The target was a pyridoxamine 5'-phosphate oxidase family protein with the sequence: MIGTLNGPQIERLLHSEMIGRIGCHAQGRTYVVPVTYVYEDGVIYGHTREGQKVQMMRENPEVCFEVDHLDGLSNWQSVICQGHFEELAGEDAAHAMQRLLDRLMPVVVNESSHPHGSLAAGSTSGHGAPGTGAVRYGIRVAEMTGRYEKT

The starting binder was a nanobody (VHH) of 125 residues: EVQLVESGGGLVQPGGSLRLSCAASRFTFEDAEMYWVRQAPGKGLEWVSEIDPVGNSTKYPDSVKGRFTISRDNAKNTLYLQMNSLRPEDTAVYYCAAFILPPGGPGQLDIVYYRGQGTLVTVSS

This is the structural model for those sequences.
Amino acid sequence: MIGTLNGPQIERLLHSEMIGRIGCHAQGRTYVVPVTYVYEDGVIYGHTREGQKVQMMRENPEVCFEVDHLDGLSNWQSVICQGHFEELAGEDAAHAMQRLLDRLMPVVVNESSHPHGSLAAGSTSGHGAPGTGAVRYGIRVAEMTGRYEKT
Amino acid sequence: EVQLVESGGGLVQPGGSLRLSCAASRFTFEDAEMYWVRQAPGKGLEWVSEIDPVGNSTKYPDSVKGRFTISRDNAKNTLYLQMNSLRPEDTAVYYCAAFILPPGGPGQLDIVYYRGQGTLVTVSS
């Protein structure tokens, strides 16, 4: 059976997944990139570094977001969202960070957290890795469509 | 694989101070955003501080602002949390967490989170 997801089914998929894809377009270029996210009350929150996707979304904030759950070619759900990128600051950025940590931190395991030994890495890194430009953002969802196949 | 080892927890009276440390290894520490998060008994994780990779920007929620100070020493691969004016509600397991941006090109998932096993802070009279 192939069909459409209703509102509650769309919301359930958005809440249950942790990785989606952002589609953006600026200056004749289309870019699609996987992102971690959390969904809350019509907003997709994310946290990323400065880079091409952020530059493009600042120029054209009309974006697409996609998430899916695939059990096989005949058993899947997908949601496509149309929305607007907003860079967050102040309390909104703090809220997004809290939601992202709540969703994503419980699944992270550090298997080697037992050793206390000296781990002097001897790093000589200068400023070559940009320590600036962590970006907290929201995608305010305007439209959602969902589809499925189930056998 | 990433290693994060917290230390410095213990029992302290209300109004007291503690300094937590986090020894980091097996990643480029100076490329990571670093965080302290805490979990009170029976509660979810709460973000309590963050610091950018070079140490120029720090952020705190209102619950700890003015009492807690995050800092880092990139030469020693160590993250710190100075906690002053401690209150019973600060009782929690404190975790060091890293937000690591793996090297790579377009199309890679650009964020990975790690945390240590935590250190217990108990604020009690």
């Amino acid at each position: 059976m192939i069909g459409t997801l209703n509102g509650p089914q769309i919301e359930r998929l958005l809440h249950s997944e942790m990785i989606g894809r952002i589609g953006c377009h600026a200056q004749g270029r289309t870019y699609v990139v996987p992102v971690t996210y959390v969904y809350e009350d019509g907003v997709i929150y994310g946290h990323t570094r400065e880079g091409q996707k952020v530059q493009m979304m600042r120029e054209n904030p009309e974006v697409c977001f996609e998430v899916d759950h695939l059990d096989g070619l005949s058993n899947w759900q997908s949601v496509i969202c149309q929305g607007h990128f907003e860079e967050l600051a102040g309390e909104d950025a703090a809220h997004a960070m809290q939601r992202l940590l709540d969703r994503l931190m419980p699944v992270v395991v550090n298997e080697s957290s037992h050793p206390h030994g000296s781990l002097a890495a001897g790093s000589t890194s200068g400023h070559g890795a940009p320590g600036t430009g962590a970006v907290r953002y929201g995608i305010r969802v305007a439209e959602m469509t969902g589809r499925y196949e189930k056998t | 694989e990433v290693q994060l080892v917290e230390s410095g927890g213990g029992l302290v009276q209300p109004g007291g101070s503690l300094r937590l440390s986090c020894a980091a290894s097996r990643f480029t520490f100076e490329d990571a955003e670093m965080y302290w998060v805490r979990q009170a008994p029976g509660k979810g994780l709460e973000w309590v501080s963050e610091i950018d990779p070079v140490g120029n920007s720090t952020k705190y929620p209102d619950s700890v602002k003015g009492r807690f100070t995050i800092s880092r020493d990139n030469a020693k691969n160590t993250l710190y949390l100075q906690m002053n004016s401690l209150r019973p509600e600060d009782t929690a397991v404190y975790y060091c967490a890293a937000f690591i941006l793996p090297p790579g090109g377009p199309g890679q998932l650009d964020i990975v989170y790690y945390r240590g096993q935590g250190t217990l802070v108990t604020v009690s009279s």

The site combined target strands bearing P34, T36, H47, R49 and R136 with helical segments around K53 and from M97 to V108. In the starting model, the binder's CDR3 lay across the strands, while its framework residues V37, L45 and W47 met the helical surface around target L101 and M105. Binder E33 hydrogen-bonded to target H47, and binder E50 formed a salt bridge with target R136.

Residues are numbered sequentially along each chain, not by an antibody scheme. All structures were modelled, and every verdict on binding was predicted from them rather than measured.

## Design 1: G104E and V112I

The CDR3 mutations G104E and V112I were evaluated together for their effect on binding, and the prediction was favorable. Neither original residue had kept a steady contact with the target. The new glutamate lay against target G51 and hydrogen-bonded to the backbone of Q52, while the isoleucine reached target L119. Binder P102 also gained a backbone hydrogen bond to target R49. Either the polar or the hydrophobic addition could have helped, and their effects were not separated. Both were carried forward in what became the best design so far.

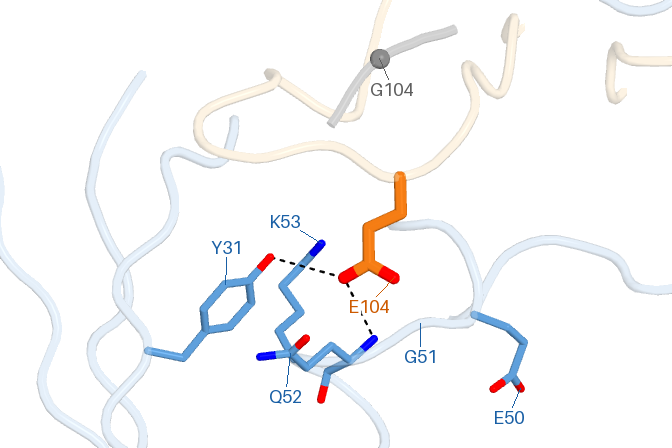
G104E near target Y31, G51, Q52 and K53, with the old binder laid onto the new pose, the old side chain gray, the new one orange and target residues blue. In every panel, a dashed line is a polar contact in that particular model; the text counts only contacts that most of the models share.

## Design 2: L101P

The L101P variant was predicted to bind about as well as the best design so far. In this CDR3 position, proline rested against target R49 as leucine had. The binder shifted, its Y113 gaining packing against target H47 while its E33 lost a hydrogen bond to the same histidine. These changes may have offset each other, and leucine was retained.

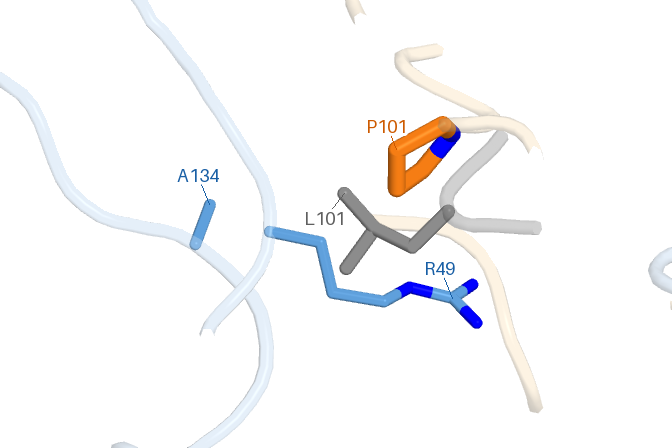
Binder L101P beside target R49 and A134.

## Design 3: P53H

P53H made predicted binding no different. Neither proline nor histidine at this CDR2 position held a contact with the target, so the imidazole apparently found no partner for its hydrogen-bonding groups. The mutation was not kept.

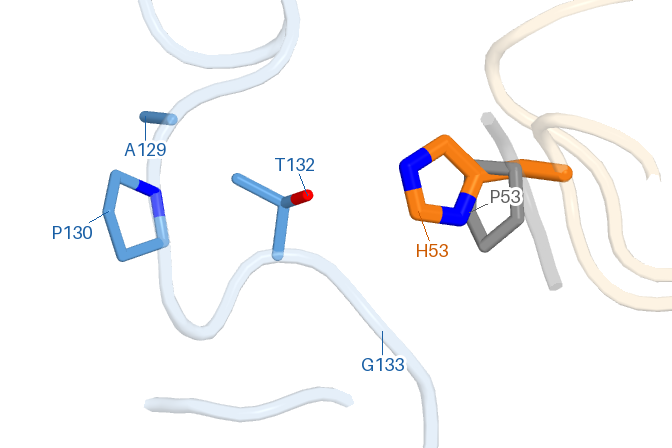
Binder P53H with target A129, P130, T132 and G133.

## Design 4: L101E and E104G

L101E was assessed together with the reversion E104G, and the computed effect on binding was unfavorable. Glutamate at binder position 101 only grazed target R49, where leucine had packed, and formed no salt bridge despite the opposite charges. Glycine at binder position 104 gave up the contacts with target G51 and Q52. The pose moved, bringing new backbone hydrogen bonds to target R49 and T36 but costing the one from binder P102 and some framework packing. Either mutation could have caused the decline, and both were discarded.

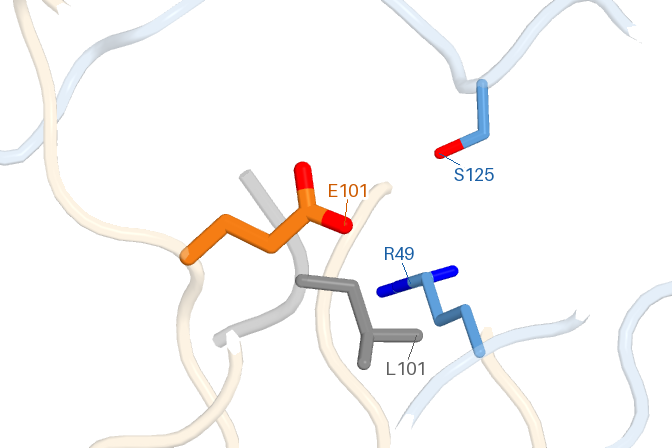
Binder L101E near target R49 and S125, with the old binder laid onto the new pose.

## Design 5: I111L

For I111L, the predicted verdict was an equivalent binder. Isoleucine in this CDR3 position had touched target T36 and H47, whereas leucine touched only H47. Moving the branch point of a similarly sized hydrophobic side chain seemed tolerable but offered no advantage, so isoleucine stayed.

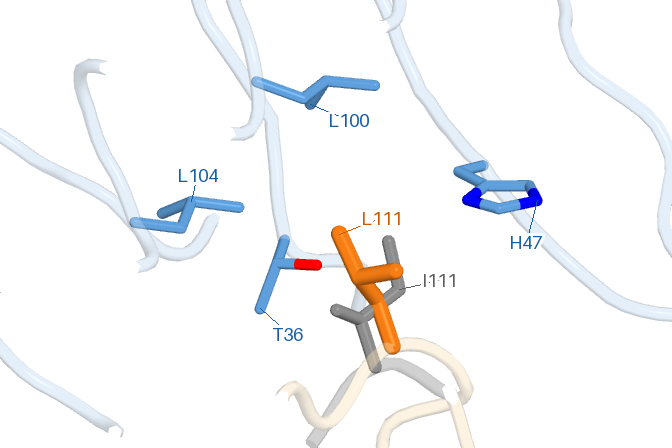
Binder I111L with target T36, H47, L100 and L104.

## Design 6: P53W

P53W left expected binding about the same. Unlike proline or histidine, tryptophan reached the target, lying against R49 and G133. In the altered pose, binder V37 and Y95 gained contact with target M105, but binder A97 lost it, and binder P102 lost its hydrogen bond to target R49. The large ring appeared to redistribute contacts without a net benefit and was not adopted.

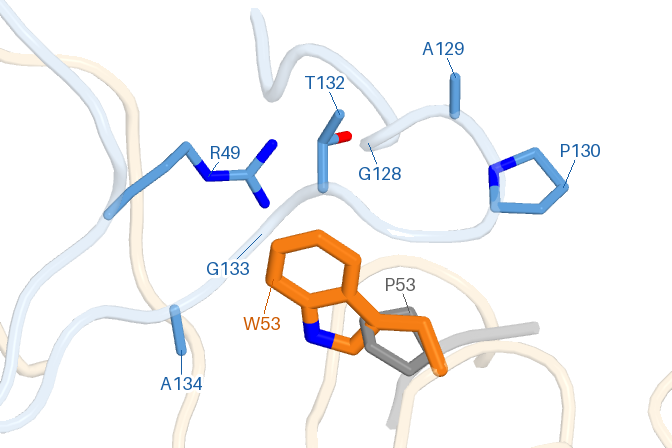
Binder P53W with target R49, P130, G133 and neighboring residues.

## Design 7: F99H

When F99H was evaluated, the binding prediction was unfavorable. Phenylalanine in this CDR3 position had packed against target H47 and A134, and histidine kept only the H47 contact. Binder I111 also exchanged target T36 for T48. A smaller, more polar ring probably covered this partly nonpolar surface less well and cost more to remove from water. Phenylalanine was retained.

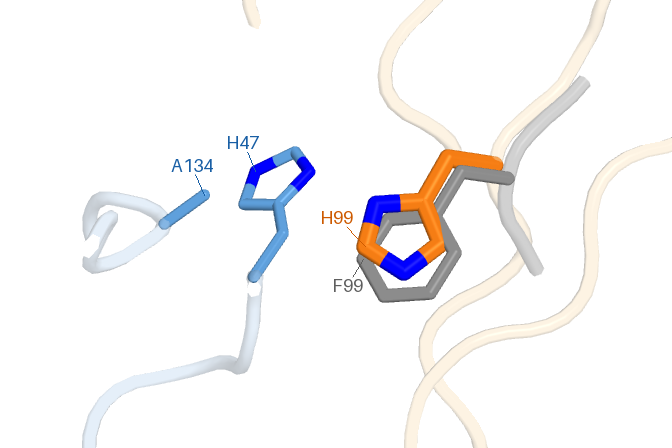
Binder F99H beside target H47 and A134.

## Design 8: D31T and Y113W

The variant carrying D31T and Y113W was modelled as comparable to the best design so far. In CDR1, threonine settled against target T124, which aspartate had only brushed. In CDR3, tryptophan kept contact with target L101 and M105, exchanged L104 for M97, and packed against H47 in place of tyrosine's hydrogen bond. Binder Y35 gained a hydrogen bond to that histidine, while binder E1 came near the like-charged target E111. Gains and losses may have balanced, and neither mutation was kept.

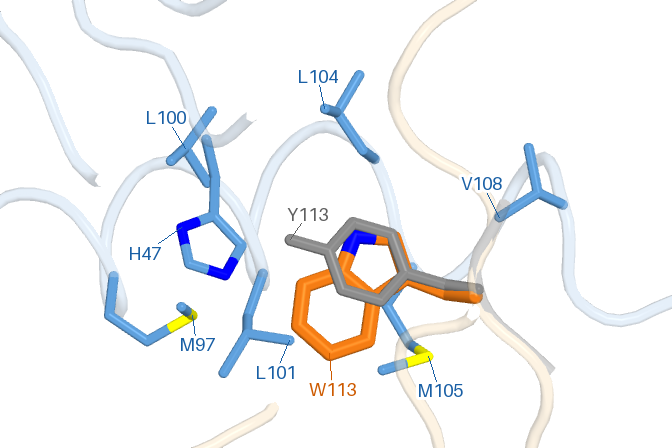
Binder Y113W among target H47, M97, L101, L104 and M105.

## Design 9: D52N

D52N made no appreciable difference to computed binding. This CDR2 residue had no stable target contact as either acid or amide, which may explain why its charge mattered little. Binder L101 gained contact with target A134, but the best design so far remained design 1.

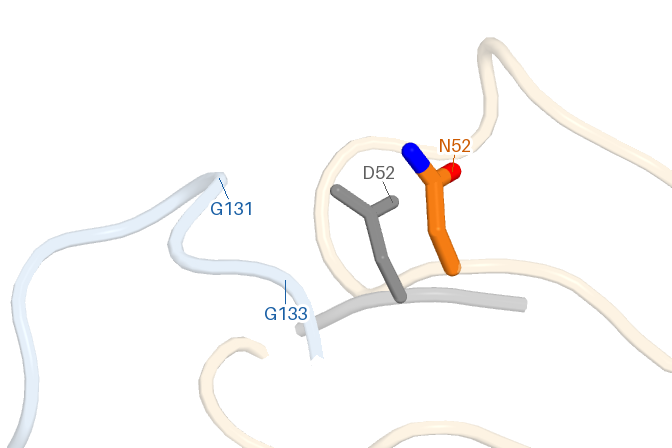
Binder D52N with target G131 and G133.

## Design 10: E33D and I111V

E33D and I111V were tested jointly, and their predicted effect was unfavorable. Each shortened a side chain by one carbon. Aspartate lost the hydrogen bond that glutamate had made to target H47, and valine stayed on target T36 but no longer reached H47. Binder Y113 also lost its hydrogen bond to that residue. Looser engagement of the histidine was a plausible cause, although the mutations were not tried singly. Both were dropped.

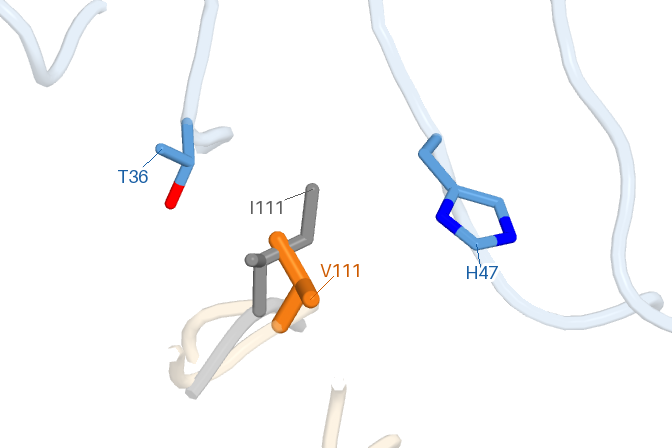
Binder I111V beside target T36 and H47.

## Design 11: Q108L

The Q108L variant was predicted to be an improved binder. Glutamine in this CDR3 position had made only glancing contact with target P34, whereas leucine packed against it. A proline ring presents a nonpolar surface that probably suited leucine better than an amide. The pose also adjusted, bringing binder F99 onto target M97 and L101 and binder E33 against target H47, while binder L109 left target P34. The benefit may therefore have extended beyond the mutated residue. Q108L joined G104E and V112I in the best design so far.

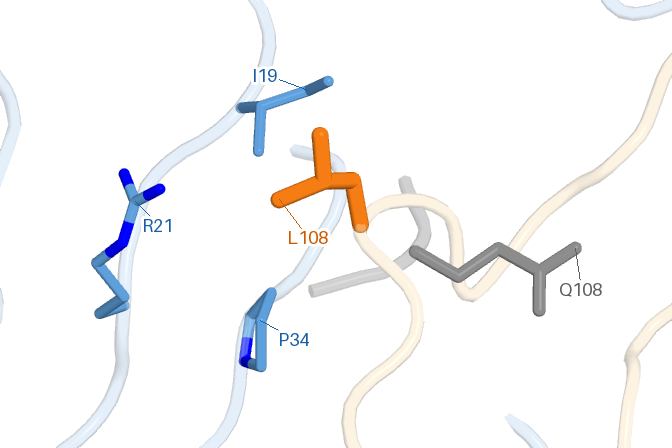
Binder Q108L with target I19, R21 and P34.

## Design 12: Y113F

Y113F made predicted binding stronger. In the preceding model, tyrosine had packed against target L104 and M105 and hydrogen-bonded to the L104 backbone. Phenylalanine gave up that bond but, with a shift in pose, contacted target L101, L104, M105 and V108. Removing the hydroxyl plausibly let the ring sit more fully against this hydrophobic helical face. The mutation was carried forward.

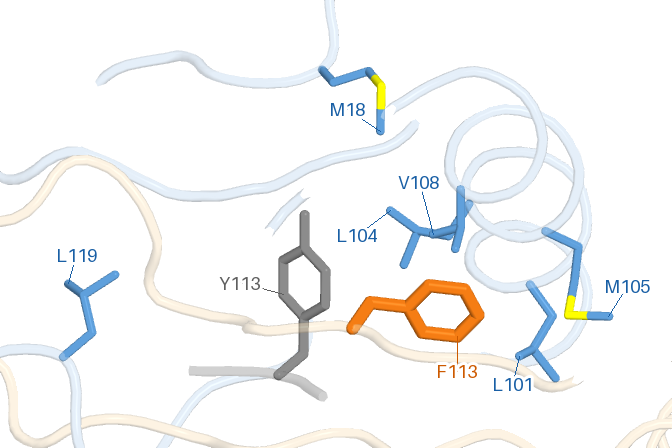
Binder Y113F among target L101, L104, M105 and V108.

## Design 13: G105Y

G105Y was examined for its effect on binding, and the prediction was strongly unfavorable. The CDR3 glycine had scarcely met target V33, while tyrosine packed against target L119. The binder moved, and despite some new contacts, its F99 lost target M97 and L101 and its E33 lost packing against target H47. The loop may have needed glycine's small size or backbone freedom to seat these other residues. Glycine was retained.

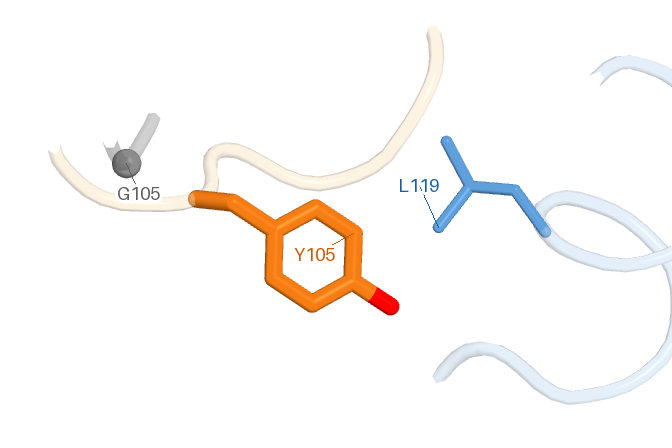
Binder G105Y beside target L119.

## Design 14: N56D

For N56D, the computed verdict was an equivalent binder. Neither side chain at this CDR2 position engaged the target, so the added negative charge presumably lay too far away to matter. It was not kept.

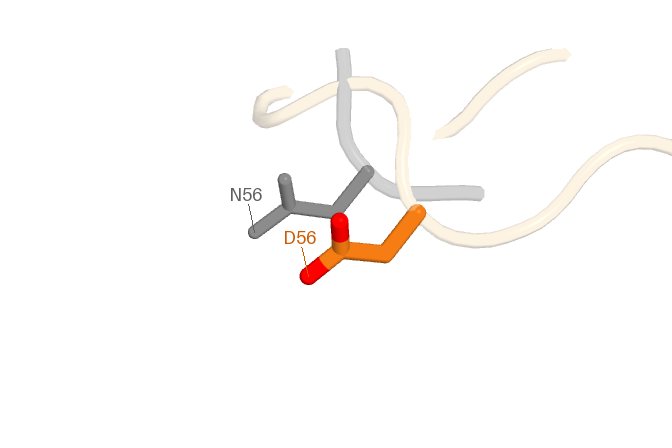
Binder N56D, with no target residue close enough to be drawn.

## Design 15: P106M

P106M left modelled binding essentially unchanged. The CDR3 proline had lightly touched target P34, and methionine found no lasting partner. Elsewhere, binder L108 and Y114 gained contacts with target H116 and H114, respectively, without an evident benefit. Design 12 remained the best design so far.

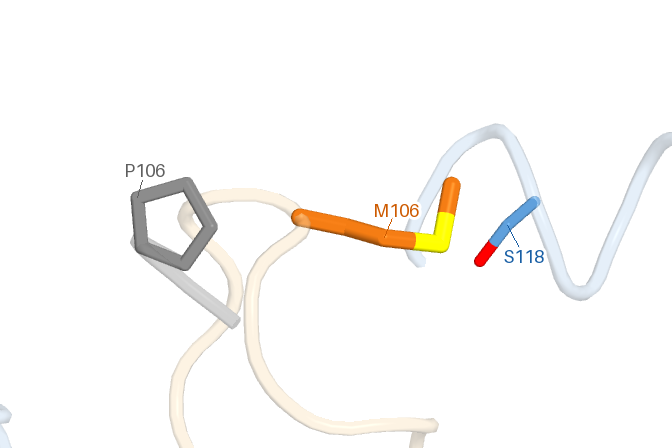
Binder P106M near target S118, with the old binder laid onto the new pose.

## Design 16: P103T and E104R

P103T and E104R were evaluated together, and the predicted effect on binding was strongly unfavorable. Binder P103 had rested against target R49. Binder E104 had by then formed hydrogen bonds to target Y31 and the backbone of Q52 and K53, plus a salt bridge with K53. In the shifted pose these contacts disappeared, with threonine only skimming target S123 and arginine target L119 and G122. Arginine could not replace a carboxylate as a hydrogen-bond acceptor or as a partner for lysine, making charge reversal a likely contributor, although losing proline's rigidity may also have mattered. Neither mutation was kept.

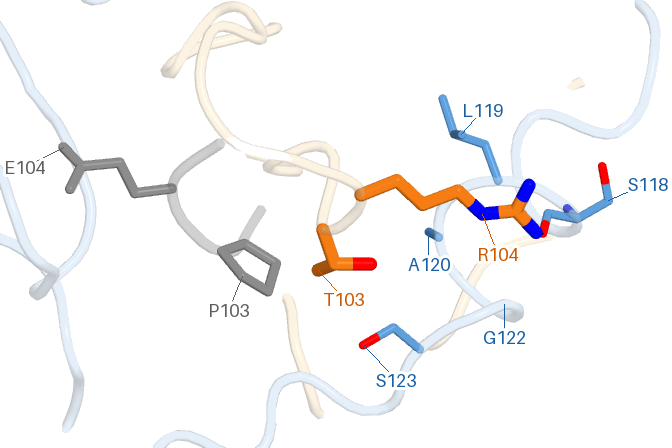
Binder P103T and E104R near target L119, G122 and S123, with the old binder laid onto the new pose.

## The resulting design and the target's preferences

The best design overall was design 12, which carried G104E, Q108L, V112I and Y113F, all in CDR3. It was predicted to bind far better than the starting nanobody, and its interface was modelled with confidence.

Its sequence was: EVQLVESGGGLVQPGGSLRLSCAASRFTFEDAEMYWVRQAPGKGLEWVSEIDPVGNSTKYPDSVKGRFTISRDNAKNTLYLQMNSLRPEDTAVYYCAAFILPPEGPGLLDIIFYRGQGTLVTVSS

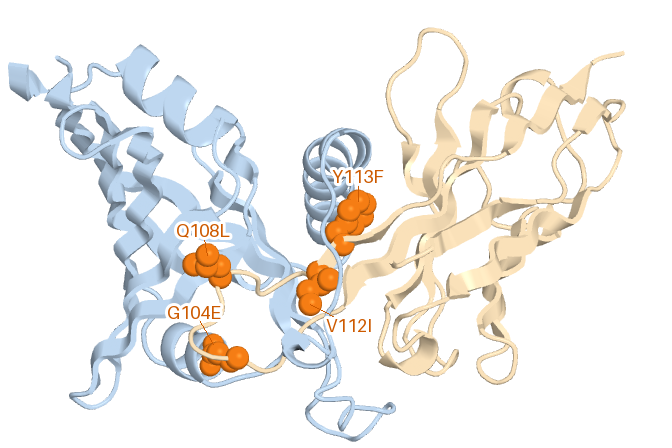
The whole final complex, with the target pale blue, the binder pale orange and the side chains that differ from the start shown as orange spheres.

The predictions favored a binder that met the target's hydrophobic helical face, from M97 to V108, with nonpolar side chains. Binder F99 and F113 filled this role, supported by Y35, V37, L45, W47 and Y95. Phenylalanine was preferred to histidine at binder position 99 and to tyrosine at 113. Over the strands, the models favored leucine at binder position 108 against target P34. They accepted leucine or proline at binder position 101 against target R49, and isoleucine or leucine at 111 against target H47.

The favored polar contacts came largely from acidic binder residues: E104 at target Y31, Q52 and K53, and E33 at target H47. Binder E50 paired with target R136 and binder D110 with target T36 and T48, although neither was varied.

The predictions argued against a bulky residue in place of binder G105. With the caution due to paired mutations, they also disfavored removing or reversing the charge of binder E104 and shortening E33 and I111 together. Changes at binder positions 52, 53, 56 and 106 offered no predicted gain. The better prospects lay in matching CDR3 side chains to the surface beside them, with a carboxylate at the polar site around target K53 and hydrophobic groups against target P34 and the helical face.